# Mutating a minibinder against a LigA domain protein

The target is the extradiol ring-cleavage dioxygenase LigAB LigA subunit domain-containing protein from Pseudomonadota.

Target sequence: MSRRDLEKFLFRFDKEPDLQAAFAEAPEKAFAAFDLSEAEVAVLAARDVATLYEWGLHPLLIRNFAGTVGVRYVGEYRRRGLT

Starting binder: SPGKELTLEDLDRMLAEVSNAESAEEVIEIVERNGLLESLSISPEAVFFGRAGYSFASDDLDEGKINFEEFRDEIKSAVSDFRRYLREALEEAQ

The predicted pose of the binder on its target:
Amino acid sequence: MSRRDLEKFLFRFDKEPDLQAAFAEAPEKAFAAFDLSEAEVAVLAARDVATLYEWGLHPLLIRNFAGTVGVRYVGEYRRRGLT
Amino acid sequence: SPGKELTLEDLDRMLAEVSNAESAEEVIEIVERNGLLESLSISPEAVFFGRAGYSFASDDLDEGKINFEEFRDEIKSAVSDFRRYLREALEEAQ
Repeated sequence: MSRRDLEKFLFRFDKEPDLQAAFAEAPEKAFAAFDLSEAEVAVLAARDVATLYEWGLHPLLIRNFAGTVGVRYVGEYRRRGLT
Repeated sequence: SPGKELTLEDLDRMLAEVSNAESAEEVIEIVERNGLLESLSISPEAVFFGRAGYSFASDDLDEGKINFEEFRDEIKSAVSDFRRYLREALEEAQ
């Protein structure tokens, strides 16, 4: 399945303070304009950067998301035990 | 111009050209002529976000989600993103 709208969300999230603020207040408010699956919504709301990496999202999109939402990209990946 | 390393001056010129474009076809021609899609840079962020911005805007235009003026604005934003990341990388290299 294409993850094009997830990529678009991450791209816009990095550029748009209003989208970042909506996510911080209540993640579902940030997703309203995007066609995201339940799995994608759950992963974003959980700040699950390791799953974003496993899904093949571009590393720069993931790093910018992680930095904005306050998770360590490498640390989150290692906690998932991806071996 | 495959493999062109875009300078800040190149990006300023491209921004001006896009701003004066009168059609989506003209915007596309400007981007292609200036080598945005084949660009090289000391900033991989500049290349990625510039190309990603163009790609998303093109999809939205093709799907009818945005009109010409909105497309032109999105392309200006993508070129501006490229320029911003490039400037940041040049400052870091100083």

All structures and binding effects here are model predictions, and experiments might show something different.

## Helix 3 and target H58

Design 1. In the starting binder, F48 rests against target H58, L60 and L61, G53 grazes target F11, and S55 hydrogen-bonds to target R4. How does predicted binding shift, if at all, with F48->L, G53->F and S55->D?

Result: It shifts sharply downward, and the starting binder remains the working design. No reliable pose emerges. A ring in place of glycine may crowd target F11, but the mutations cannot be judged separately.

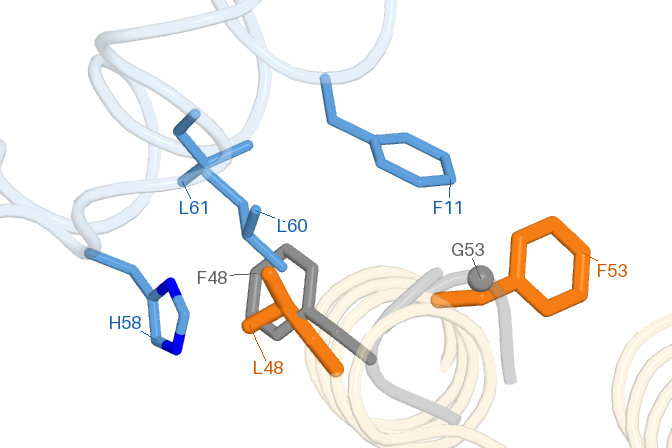
F48->L and G53->F, with old side chains in gray, new ones in orange, and target F11, H58, L60 and L61 in blue. Here and below, any dashes link polar atoms that lie close in one sampled model; the text follows the consensus of the predictions, so the two can differ.

Design 2. Binder L15, in helix 1, has no lasting target contact, F48 lies against target H58, L60 and L61, and D59 forms a salt bridge with target R4. Are L15->Y, F48->S and D59->E good or bad for predicted binding?

Result: Good, and this becomes the working design. Y15 makes no lasting contact either, S48 hydrogen-bonds to target H58, and E59 pairs with target R4 and K8. Target H58 also gains a backbone hydrogen bond with binder E45 and packing from F49. Binder Y85 now meets target L60, while A52 leaves target F11. Glutamate's longer reach and a closer fit around the histidine may both help.

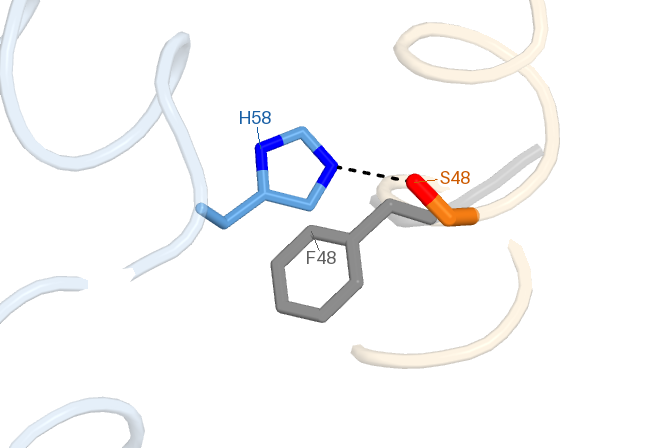
F48->S beside target H58, with the old binder laid onto the new pose.

Design 3. Binder E45 has that backbone hydrogen bond with target H58 and touches target L60, while D81 pairs with target K15. Can you say whether E45->F and D81->Q raise predicted binding?

Result: They don't; they lower it greatly and are dropped. The binder cannot be placed with confidence. Neutral glutamine cannot keep the salt bridge, and the ring may fit poorly at position 45.

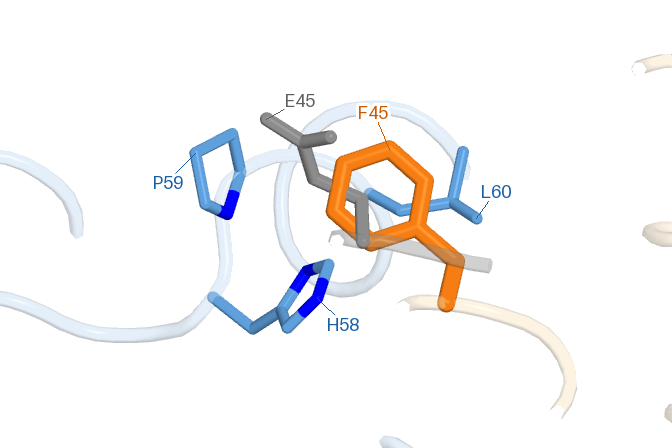
E45->F near target H58, P59 and L60.

## Helix 4 and the salt bridges

Design 4. Beside the bridge from binder D81 to target K15, binder Y85 leans on target L60 and hydrogen-bonds to target N64. Does predicted binding survive D81->S and Y85->F intact?

Result: No, it weakens severely, and the working design stands. There is no dependable pose to inspect. Phenylalanine keeps the ring, so the missing charge, the missing hydroxyl or both probably matter.

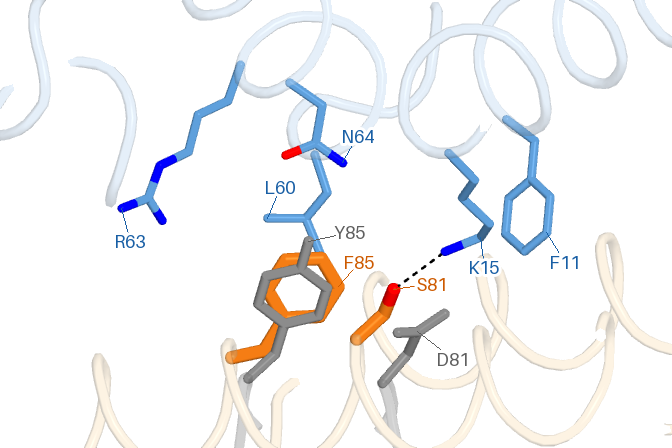
Y85->F and D81->S with target F11, K15, L60, R63 and N64.

Design 5. Binder E5, in a loop, has no stable target partner. F49 nestles among target F11, H58, L60 and L61, and E88 pairs with target R63. What would you expect from E5->R, F49->M and E88->Q?

Result: Expect much weaker binding; none of these is kept. R5 and Q88 make no lasting contact, and M49 touches only target F11 and L60. Binder A52 regains target F11, but E45 loses its bond with target H58 and E59 its bridge to target K8. Losing the pairing with target R63 may contribute, though no mutation is tested alone.

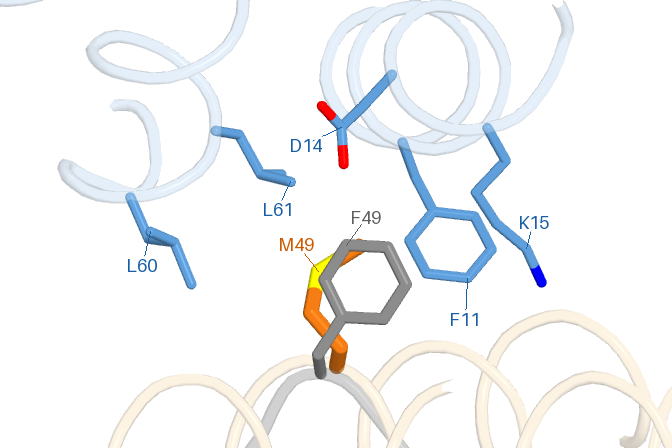
F49->M with target F11, D14, K15, L60 and L61, the old binder laid onto the new pose.

Design 6. Binder E59 bridges target R4 and K8, while K76, in helix 4, has no regular target contact. Which way, if any, does predicted binding shift with E59->D and K76->R?

Result: It shifts downward, so the working design stays. D59 holds target R4 but loses K8, and binder R76 finds no partner. Aspartate's shorter reach is the likeliest cause.

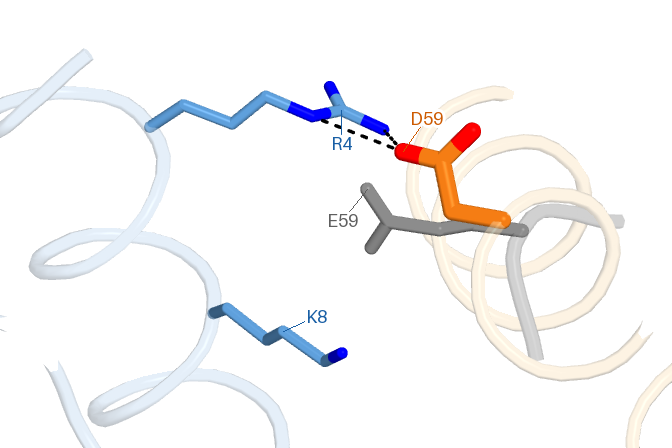
E59->D beside target R4 and K8.

Design 7. Binder D81 pairs with target K15, and Y85 contacts target L60 and N64. Good or bad for predicted binding: D81->Y with Y85->R?

Result: Very bad, and both are discarded. No convincing complex is predicted. Target K15 would lose its acidic partner, and the new arginine might be repelled by target R63.

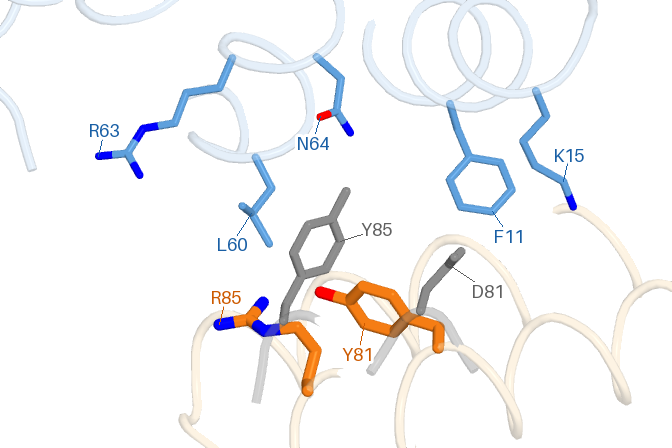
Y85->R and D81->Y with target F11, K15, L60, R63 and N64.

## The nonpolar centre and its charged rim

Design 8. Binder S48 hydrogen-bonds to target H58, and E59 reaches target R4 and K8. Do S48->F and E59->D, which restore the starting residues, raise predicted binding?

Result: They don't; they lower it, and the working design is unchanged. F48 covers target H58 and L61, and D59 pairs only with target R4. Binder A52 regains target F11, but E45 and F49 lose target H58, and Y85 loses target L60. Design 6 shares E59->D and also declines, so the ring need not be responsible.

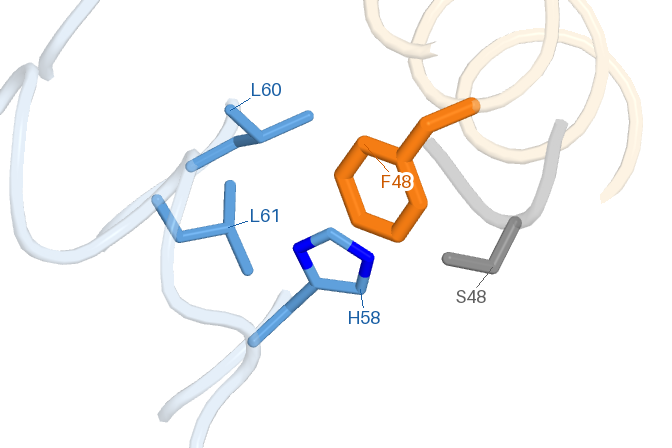
S48->F against target H58, L60 and L61.

Design 9. Binder F49 sits among target F11, H58, L60 and L61, and S77 hydrogen-bonds to target K15. Does modelled binding come through F49->M and S77->E intact?

Result: No, it weakens greatly, and the pair is set aside. M49 keeps the same neighbours, while E77 lies along target K15 and forms a salt bridge with it. These contacts do not explain the loss.

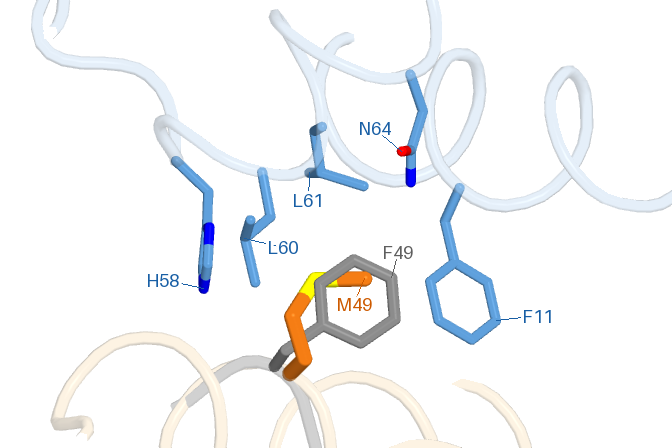
F49->M among target F11, H58, L60, L61 and N64.

Design 10. Binder E45 contacts target H58 and L60, F49 occupies the nonpolar patch beside them, and F56 lies across target R4, E7, K8 and F11. What would you expect from E45->D, F49->Y and F56->E?

Result: Expect far weaker binding, so the working design holds. The pose is too uncertain to read. Replacing a well-packed ring with a charge at position 56 is plausibly costly, though the shorter acid and added hydroxyl could also hurt.

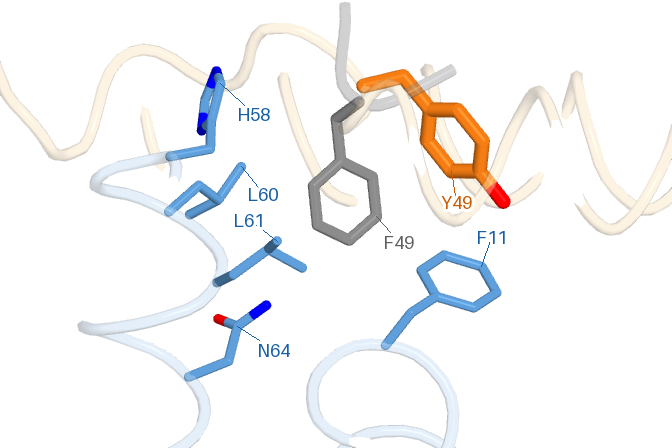
F49->Y among target F11, H58, L60, L61 and N64.

Design 11. Binder E59 forms salt bridges with target R4 and K8, as D81 does with target K15. How does computed binding move with E59->D and D81->S?

Result: It moves far downward, and neither is kept. D59 retains only target R4, and S81 has no stable contact, although binder E74 picks up target K15. The fall exceeds that of design 6, suggesting that D81 matters and E74 is a poor substitute.

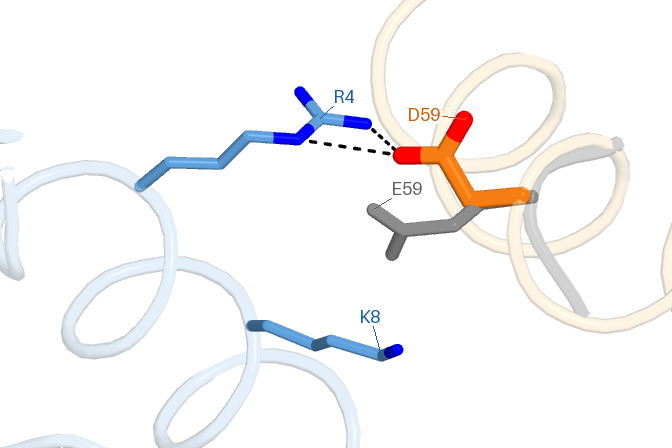
E59->D with target R4 and K8.

Design 12. Binder E45 meets target H58 and L60, F49 touches these plus target F11 and L61, and G53 just brushes target F11. Are E45->D, F49->M and G53->D good or bad for predicted binding?

Result: Very bad; the working design stays. No trustworthy pose is found. One possibility is that aspartate at position 53 forces a charge into a tight, nonpolar space.

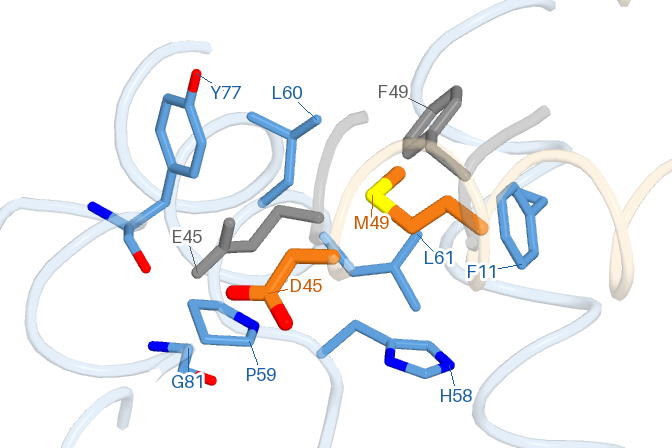
F49->M and E45->D with target F11, H58, P59, L60, L61, Y77 and G81.

Design 13. Binder S77 and D81 hold target K15, while Y85 contacts target L60 and N64. Would you say S77->A, D81->L and Y85->I raise predicted binding?

Result: They don't; they lower it steeply and are dropped. The binder's placement is unresolved. These nonpolar side chains cannot form hydrogen bonds or salt bridges, which probably leaves helix 4 poorly anchored.

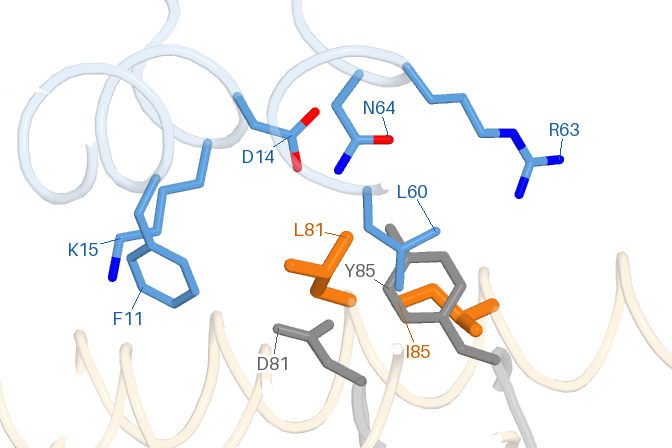
Y85->I and D81->L with target F11, D14, K15, L60, R63 and N64.

## Along the face of helix 3

Design 14. Binder E45 contacts target H58 and L60. Farther along, E59 pairs with target R4 and K8, and D60 with target K8 and R12. Does predicted binding survive E45->D, E59->A and D60->L?

Result: No, it weakens drastically, and the working design remains. No reliable pose emerges. Removing the acids that face this basic patch is a likely cause, although shortening E45 may contribute.

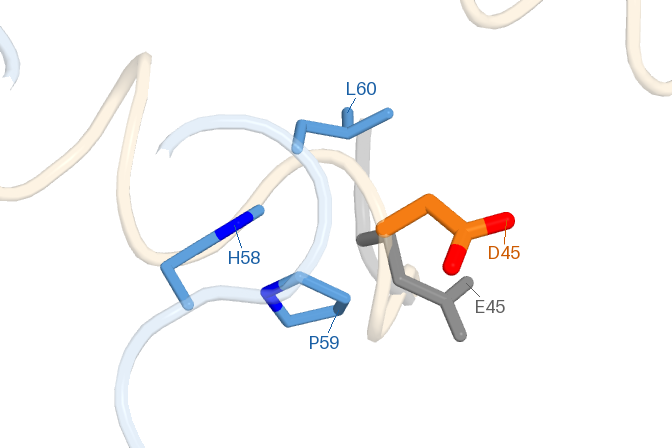
E45->D near target H58, P59 and L60, with the variant laid onto the earlier design's pose.

Design 15. Binder E45 and S48 have hydrogen bonds with target H58, E45 also touches target L60, and S55 hydrogen-bonds to target R4. What would you expect from E45->H, S48->A and S55->N?

Result: Expect much weaker binding; the mutations are not kept. The model cannot settle the binder's position. Alanine lacks serine's hydroxyl, and the other replacements may fit poorly, but their separate effects are unknown.

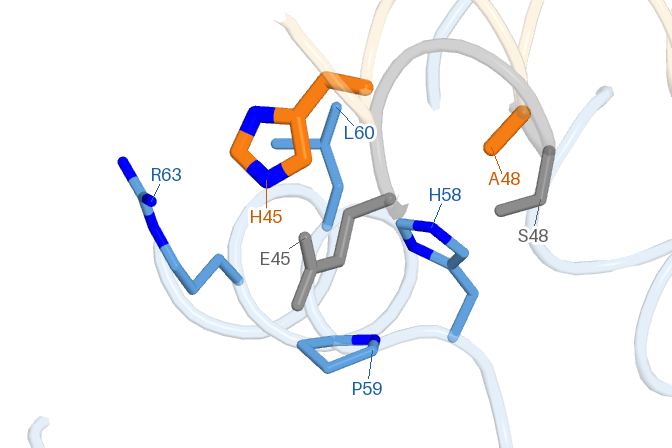
E45->H and S48->A with target H58, P59, L60 and R63.

Design 16. Binder S48 hydrogen-bonds to target H58, and F49 rests against target F11, H58, L60 and L61. How does predicted binding shift, if at all, with S48->F and F49->M?

Result: It shifts upward, and this becomes the working design. The pose moves, with F48 covering target H58 and L61, M49 meeting target F11 and L60, and A52 regaining target F11. Binder E45 loses its backbone bond with target H58, E59 its bridge to target K8, and E88 its bridge to target R63.

Each mutation appears earlier in poorer designs with other partners. Together, a flexible methionine may let the neighbouring ring settle well enough to outweigh the lost polar contacts.

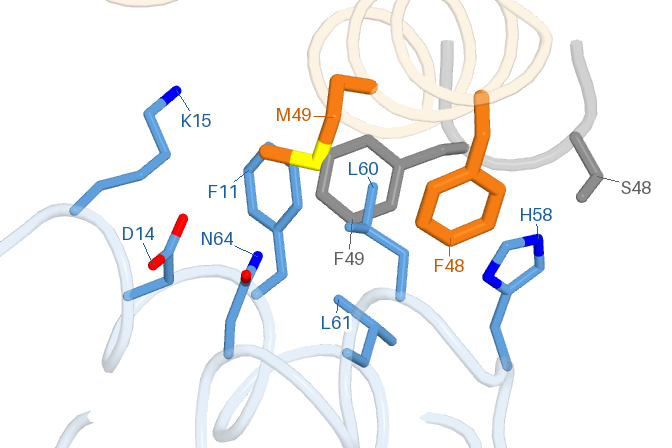
F49->M and S48->F with target F11, D14, K15, H58, L60, L61 and N64.

## The whole interface

Design 16 is the best overall, with a confidently modelled interface and far better predicted binding than the start. It carries L15->Y, F49->M and D59->E, with phenylalanine back at position 48.

Final binder: SPGKELTLEDLDRMYAEVSNAESAEEVIEIVERNGLLESLSISPEAVFMGRAGYSFASEDLDEGKINFEEFRDEIKSAVSDFRRYLREALEEAQ

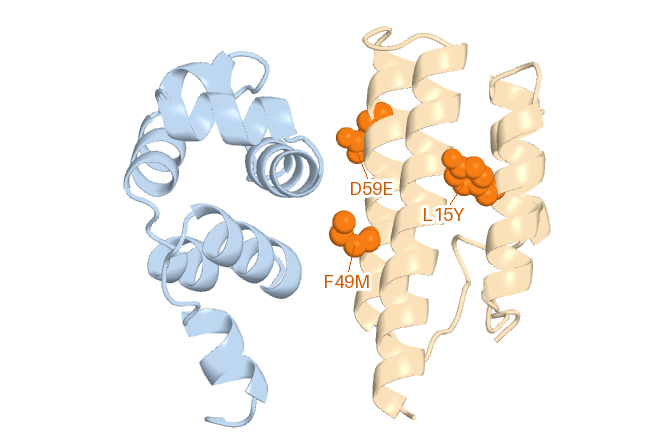
The final complex, with the target pale blue, the binder pale orange, and side chains that differ from the start as orange spheres.

The predictions favor a nonpolar centre on binder helix 3: F48, M49, A52 and F56 over target F11, H58, L60 and L61. Positions 48 and 49 are best chosen together, since methionine appears in an improved design only beside phenylalanine.

Around that centre, they favor binder acids E59, D60 and D81 opposite target R4, K8 and K15, respectively. Small hydroxyl side chains at binder positions 55 and 77 also hold target R4 and K15, while binder Y85 offers a ring to target L60 and a hydrogen bond to target N64.

The predictions disfavor replacing binder E45, putting bulk or charge at G53, making F56 acidic, or removing the polar groups that anchor helix 4. Each of these warnings rests on mutations made in combination.